Q: The target is a VRR-NUC domain from Gammaproteobacteria: MTTVRESAIEKHLRVEVRKAGGVAYKFISPGVRGVPDRVVLLPGGRIVFVECKAPGEKPRPDQLRCHAKLHALGFDVVVLDSKNLEGIL

The starting nanobody is: QVQLVETGGGLVQPGGSLRLSCTASGFTFSSGYMTWYRQAPGKQRELVAVIDPSGGDTNYTDSVRGRFTISRDNTKNMVYLQMNSLKPEDTAVYYCNVYFRSSWGQGTQVTVSS

A model of the two together, with the target as the first chain:
């Protein structure tokens, strides 16, 4: 049930990023826990890491630590739990 | 544009308390994951605390758990960090941020010294 709503949010992300001339690739890092679900690549070399969640779901502690590391390195991170793409587009 | 301004730092003795404030503008504050980070000289910036958009969930790095409290006021677009039982190892520049901004402001200096 919550997976279906997360998938709708993820689809919305992919569609809108494509309309903006970008791509939202699935991000997998074997051996590293908590990486965001998607890496969003936008024109001009812009990169946004996106963690998709069903509405009301929160990142796990390992995800929060990974998000903080990426953010401290200078990359934008978005926890996306709705169709509002502020911070991405 | 996103603007986040940190205030409330200062010099305090071990065991003392400080409350940091962060004023936010230029984004939908009530939808942002807000954070406090700190950076001591010669060290990497580290997460201190994070608070979800509603203010209902918080998380802390282990070294501050039980001593620091992050909170937010969505009606005033403010984030706070209450720091109790301060230790010399808490000395750092403290930064407020939101996850979708990867640049940093000036921060506010906290110095814990006997």
């Amino acid at each position: 049930m919550t997976t279906v709503r997360e998938s709708a949010i993820e689809k919305h992300l992919r569609v809108e990023v494509r309309k903006a001339g970008g791509v939202a690739y699935k991000f997998i890092s074997p051996g590293v826990r908590g990486v965001p679900d998607r890496v969003v690549l936008l024109p001009g070399g812009r990169i946004v890491f996106v963690e998709c969640k069903a509405p009301g779901e929160k990142p796990r502690p390992d995800q929060l630590r990974c998000h903080a590391k990426l953010h401290a390195l200078g990359f934008d991170v978005v926890v996306l739990d709705s169709k509002n793409l502020e911070g991405i587009l | 544009q996103v603007q986040l301004v940190e205030t409330g730092g200062g010099l305090v003795q071990p065991g003392g308390s400080l409350r940091l404030s962060c004023t936010a503008s230029g984004f939908t504050f009530s939808s942002g994951y807000m954070t406090w980070y700190r950076q001591a000289p010669g060290k990497q910036r580290e997460l201190v605390a994070v608070i979800d958009p509603s203010g209902g969930d918080t998380n802390y790095t282990d070294s501050v758990r039980g001593r620091f409290t992050i909170s937010r006021d969505n009606t005033k677009n403010m984030v706070y960090l209450q720091m109790n039982s301060l230790k010399p190892e808490d000395t750092a520049v403290y930064y407020c941020n939101v996850y979708f901004r990867s640049s940093w402001g000036q921060g506010t200096q906290v110095t814990v010294s006997s």

A: Every structure and binding effect here is computed, not measured.

Q: Numbering each chain sequentially, is predicted binding enhanced by the nanobody mutations p.Gly56Asp and p.Phe100Leu?

A: No, diminished. In CDR2, Gly56 has no lasting contact, while CDR3's Phe100 pairs backbones with target Val77 and rests against target Glu86 and Gly87. The variant cannot be placed reliably, so the cause is unclear.

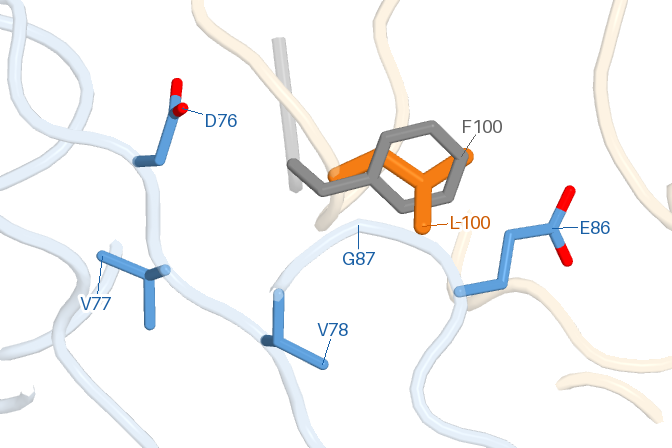
Binder p.Phe100Leu, old side chain gray and new orange, appears with target Val77, Glu86 and Gly87 in blue. These views use one predicted model apiece and draw its polar contacts as dashes; the text follows the consensus of the predictions, so the two can differ.

Q: Is p.Asn97Gly with p.Phe100Leu an upgrade on the start?

A: No, a predicted downgrade. Glycine removes the CDR3 side chain lying against target His71, but without a dependable model of the complex, neither mutation can take the blame.

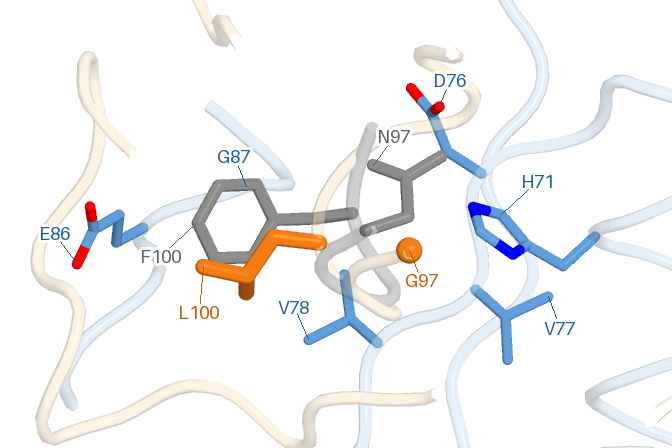
Binder p.Asn97Gly and p.Phe100Leu appear with target His71, Val77 and Glu86.

Q: Would p.Asp57Gln with p.Asn97Lys hurt how this binder sticks?

A: No, likely no real effect is the prediction, so the start stays. In CDR2, Gln57 adds a hydrogen bond to target Pro59's backbone, and binder Lys97 still meets target His71. Gains and losses elsewhere in CDR3 may even things out.

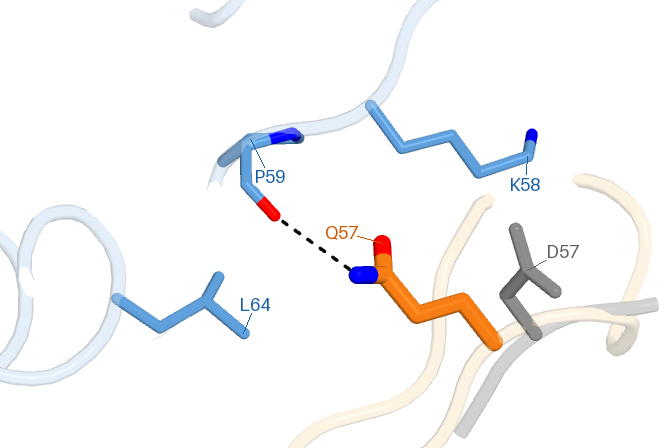
Binder p.Asp57Gln appears with target Lys58, Pro59 and Leu64.

Q: Would the p.Tyr33Val variant bind weaker than the best design so far, or stronger?

A: Weaker, by prediction. CDR1's Tyr33 covers target Pro59 and Val79. Valine may be too short to bridge them, though its placement is uncertain.

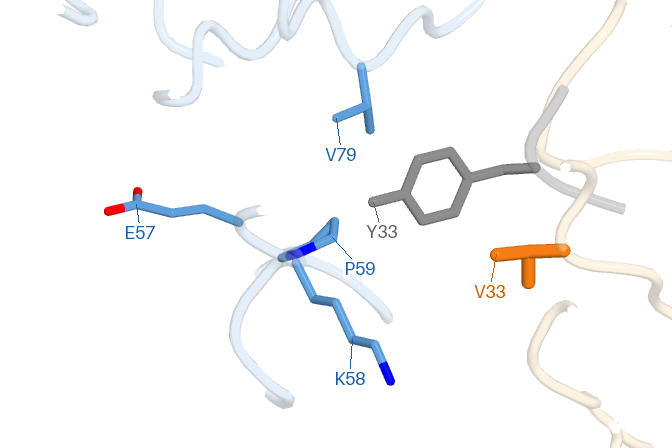
Binder p.Tyr33Val appears with target Pro59 and Val79.

Q: Does p.Phe100Leu alone weaken the interaction?

A: Yes, it weakens the predicted interaction, and no convincing arrangement emerges. The starting design, which still leads, may depend on that ring lying against target Glu86 and Gly87.

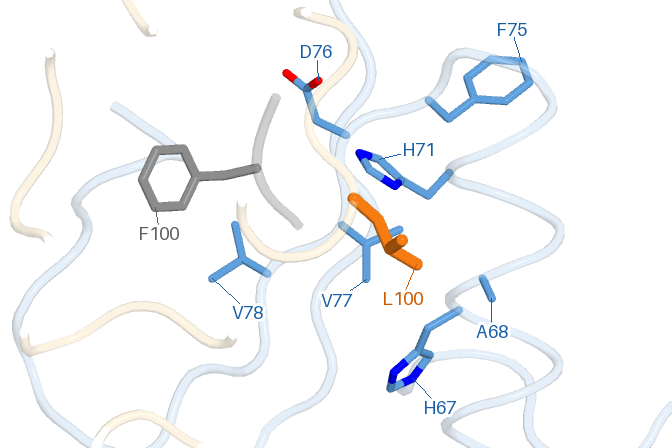
Binder p.Phe100Leu, overlaid on the earlier design's pose, appears with target His71, Asp76 and Val77.

Q: I'm tempted to drop p.Gly56Asp with p.Tyr99Leu. Would that mean missing a better binder?

A: Yes, keep the pair; it is predicted to bind better and carries forward. In CDR3, Leu99 retains tyrosine's backbone pairing with target Val77 but trades target His67 and Val79 for His71. Binder Asp56 only grazes the oppositely charged target Lys58. Either mutation could be responsible.

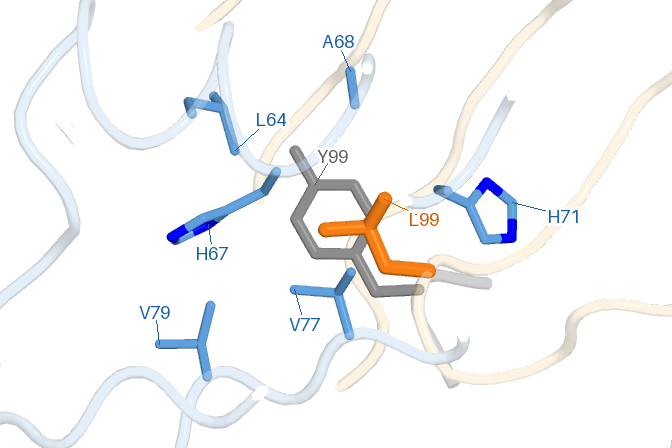
Binder p.Tyr99Leu appears with target His67, His71, Val77 and Val79.

Q: Is binding enhanced by p.Asn59Ile?

A: Yes, predicted binding is enhanced, making this the best design so far. CDR2's Asn59 merely brushes target Pro61, whereas isoleucine nestles against the target's helical Pro61, Leu64 and Arg65. A branched hydrocarbon probably suits their nonpolar portions better than an amide does.

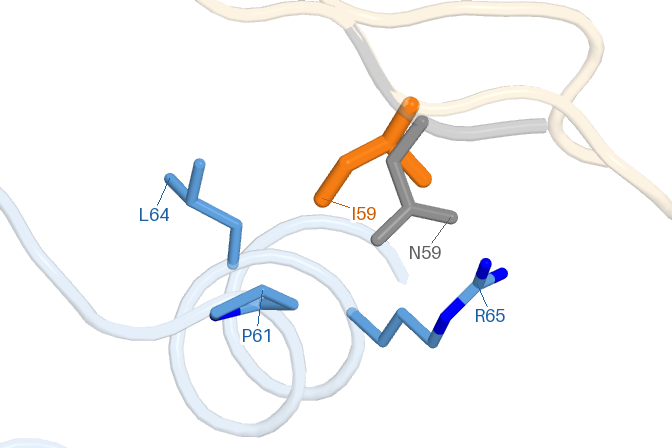
Binder p.Asn59Ile appears with target Pro61, Leu64 and Arg65.

Q: Is p.Phe27Ile with p.Ser102Arg an upgrade?

A: No, a large predicted downgrade. CDR3's Arg102 forms a salt bridge with target Asp76, but loses serine's hydrogen bond to target Gly74 and approaches target Arg46, which may repel it. The binder shifts, and in CDR1 both position 27's faint contact and Thr28's hydrogen bonds with target Glu86 disappear.

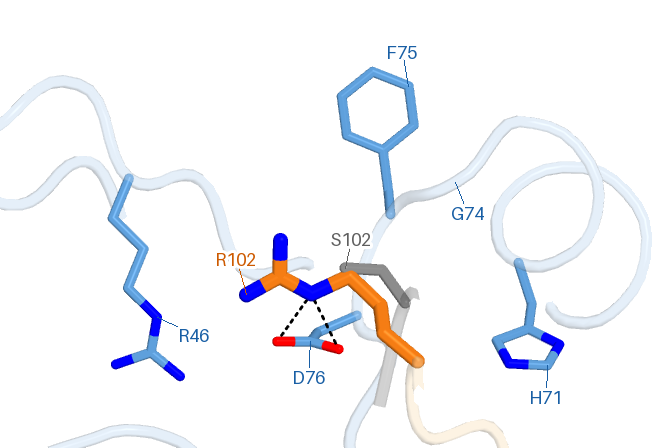
Binder p.Ser102Arg appears with target Arg46, Gly74 and Asp76.

Q: Would p.Ser54Thr with p.Ser102Glu hurt binding?

A: Yes, it's predicted to hurt badly. CDR2's Ser54 hydrogen-bonds to target Lys58, and binder Ser102 to target Gly74 and Asp76. Glutamate might repel that aspartate, but there is no trustworthy structure to confirm it.

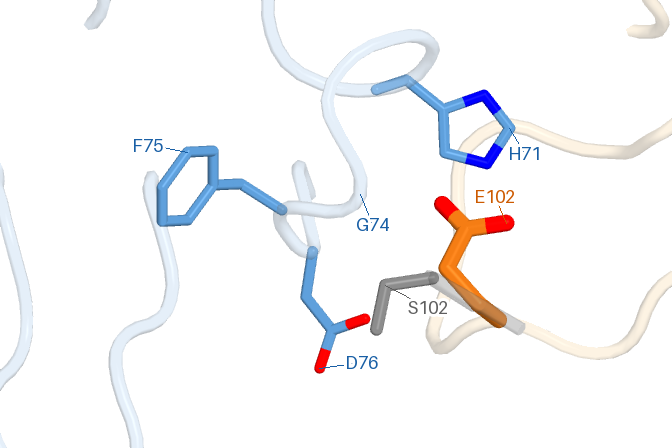
Binder p.Ser102Glu appears with target Gly74, Phe75 and Asp76.

Q: Would p.Ile59Asn with p.Leu99Gly make binding weaker or stronger?

A: Much weaker, by prediction, with no settled placement. This step undoes the helpful isoleucine and strips away the leucine touching target His71 and Val77, probably costing nonpolar contact in both loops.

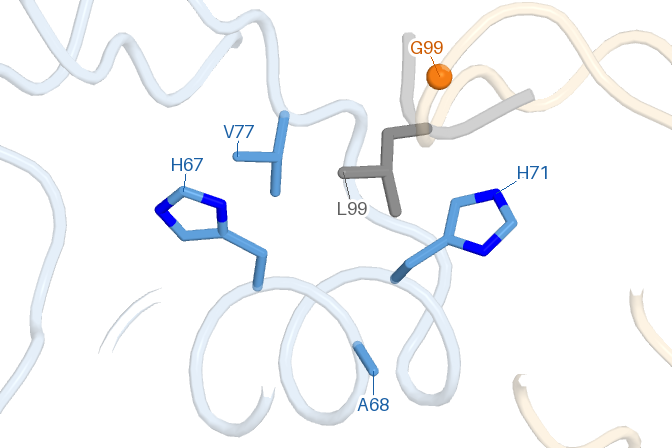
Binder p.Leu99Gly appears with target His71 and Val77.

Q: Does p.Asp52Gly with p.Asn97Gly weaken the interaction?

A: No, the modelled interaction tightens, and both mutations stay. CDR2's position 52 gives up its salt bridge with target Lys58, and binder Gly97 hardly reaches target His71. Meanwhile, binder Asp57 settles against target Lys58 and binder Leu99 against target His67. Trimming may let neighbours fit better, though the contacts don't fully explain the gain.

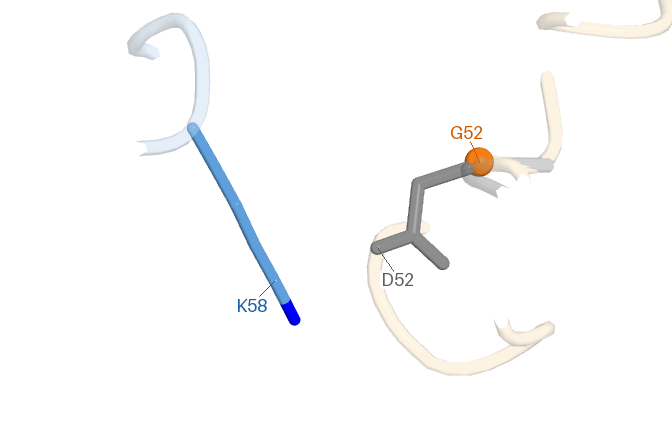
Binder p.Asp52Gly appears with target Lys58.

Q: Would dropping p.Phe27Asn with p.Tyr33Phe mean missing a better binder?

A: No, drop it; predicted binding declines. Binder Phe33 still covers target Pro59, Leu64 and Val79, and position 27 still skims target Glu86. The cost may be indirect: binder Thr28 loses its hydrogen bonds to that glutamate, and binder Leu99 its packing against target Val77.

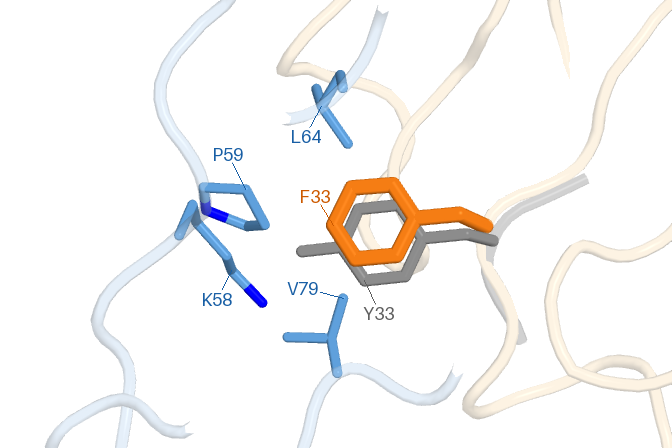
Binder p.Tyr33Phe appears with target Pro59, Leu64 and Val79.

Q: Is binding enhanced by p.Asp57Asn with p.Phe100Leu?

A: Yes, enhanced in the prediction, so both carry forward. Binder Asn57 stays against target Lys58 and gains a hydrogen bond to target Pro59's backbone, which an amide can donate and a carboxylate cannot. Binder Leu100 leaves target Gly87 but keeps its backbone pairing, while binder Arg101 gains a salt bridge with target Asp76. Leucine alone hurts the start, so either its surroundings now suit it or asparagine outweighs its cost.

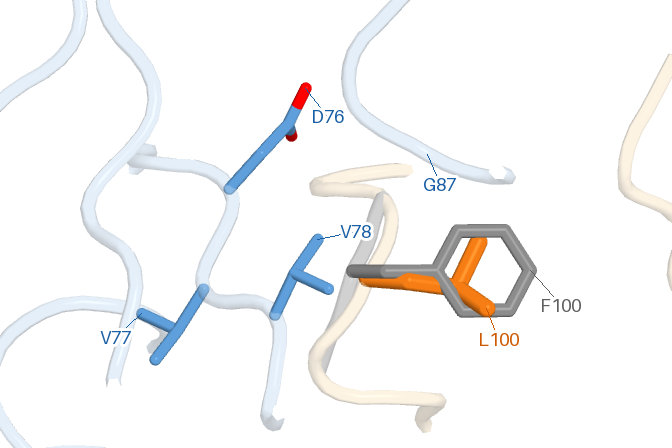
Binder p.Phe100Leu appears with target Asp76, Val77 and Gly87.

Q: Is p.Arg101Thr with p.Ser102Ile an upgrade?

A: No, a steep predicted downgrade. In CDR3, Thr101 reduces the salt bridge with target Asp76 to a hydrogen bond, and Ile102 lacks the hydroxyl that bonds to target Gly74. Binder Leu99 also lets go of target Val77.

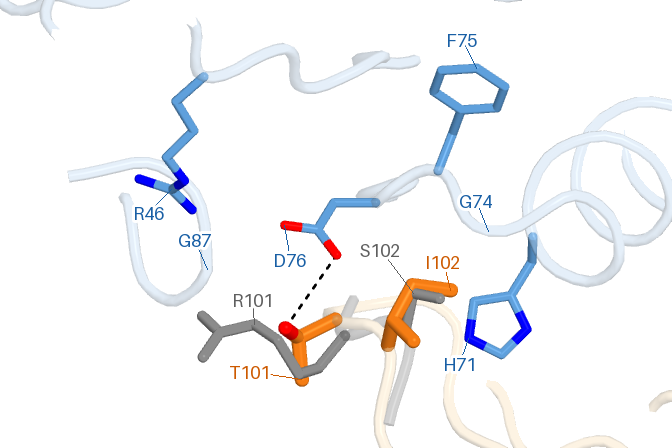
Binder p.Arg101Thr and p.Ser102Ile appear with target Gly74, Phe75 and Asp76.

Q: Would p.Arg101Val alone hurt binding?

A: Yes, it's predicted to hurt greatly. Valine keeps the backbone hydrogen bond to target His71 but cannot form a salt bridge with target Asp76, and binder Leu99 stops packing against target Val77. Arginine's bridge seems worth its closeness to the positive target Arg46.

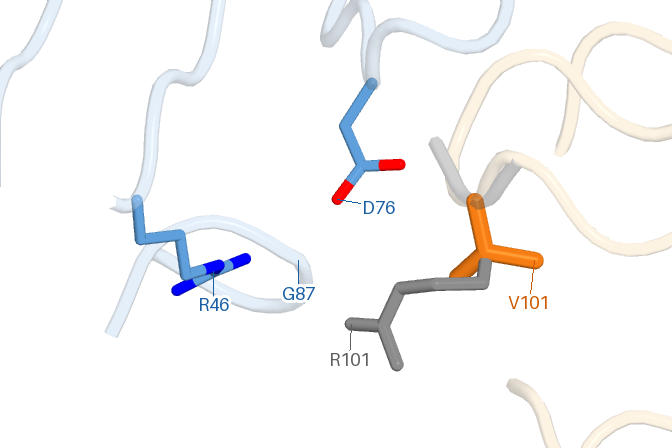
Binder p.Arg101Val appears with target Arg46 and Asp76.

Q: Would the variant with p.Leu99Met and p.Leu100Phe bind weaker than the best design so far, or stronger?

A: Weaker is the expectation. Binder Met99 moves its side-chain contacts from target His71 and Val77 to Ala68. Binder Phe100 regains target Gly87, but binder Arg101 loses its salt bridge, which may matter more.

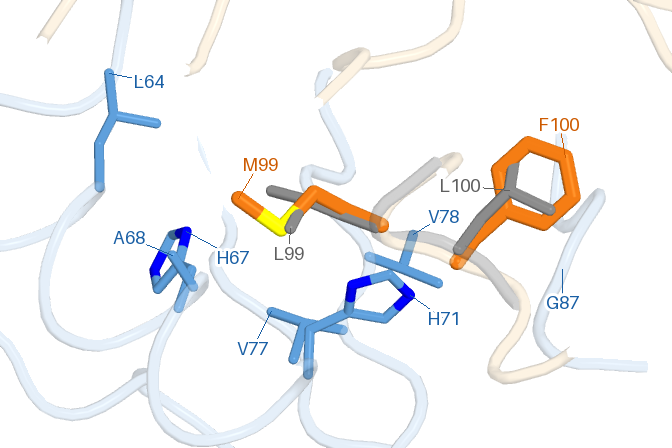
Binder p.Leu99Met and p.Leu100Phe appear with target Ala68, His71, Val77 and Gly87.

Q: Does p.Asn57Trp with p.Arg101His weaken the interaction?

A: Yes, the computed interaction weakens. Binder Trp57 preserves asparagine's contacts and adds target Pro61, but binder His101, shorter than arginine and mostly neutral, loses the bridge to target Asp76. That loss is a plausible cause, though this step doesn't isolate it.

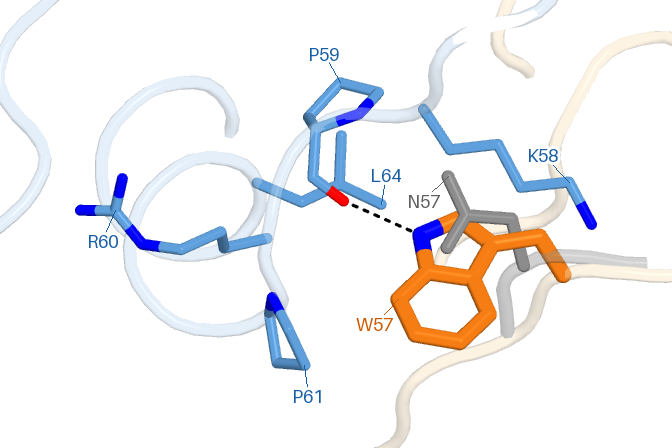
Binder p.Asn57Trp appears with target Lys58, Pro59 and Pro61.

Q: Which design is best overall?

A: The one carrying p.Asp52Gly, p.Gly56Asp, p.Asp57Asn, p.Asn59Ile, p.Asn97Gly, p.Tyr99Leu and p.Phe100Leu. It is predicted to bind far better than the start, with a confidently modelled interface: QVQLVETGGGLVQPGGSLRLSCTASGFTFSSGYMTWYRQAPGKQRELVAVIGPSGDNTIYTDSVRGRFTISRDNTKNMVYLQMNSLKPEDTAVYYCGVLLRSSWGQGTQVTVSS

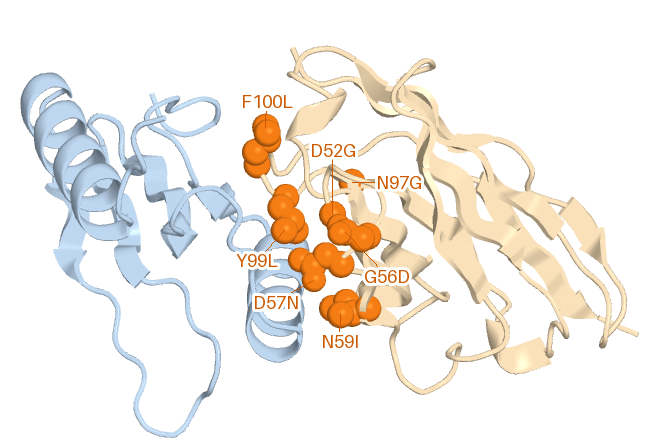
The final complex shows the target in pale blue and the binder in pale orange, with side chains that differ from the start as orange spheres.

Q: What does this target want from a binder?

A: The predictions favor a CDR3 whose backbone at 99 and 100 pairs with the target strand at Val77. Leucine suits both positions in the final design, though at 100 it is no gain in the starting one. Binder Arg101 supplies a long, positive partner for target Asp76, and binder Ser102 a small hydroxyl for target Gly74.

In CDR2, they favor nonpolar Ile59 against the target helix, an amide at 57 for target Pro59's backbone, and Asp56, which ends up salt-bridged to target Lys58. Glycines at binder 52 and 97 work as a pair. CDR1 offers aromatic Tyr33 to target Pro59, Leu64 and Val79, and Thr28 to target Glu86. Framework Tyr37 and Trp104, never varied, lie against target His71.

They argue against replacing binder Arg101 or shrinking Tyr33 to valine and, on the weaker evidence of paired mutations, against glycine at 99 or bulky or charged side chains at 102.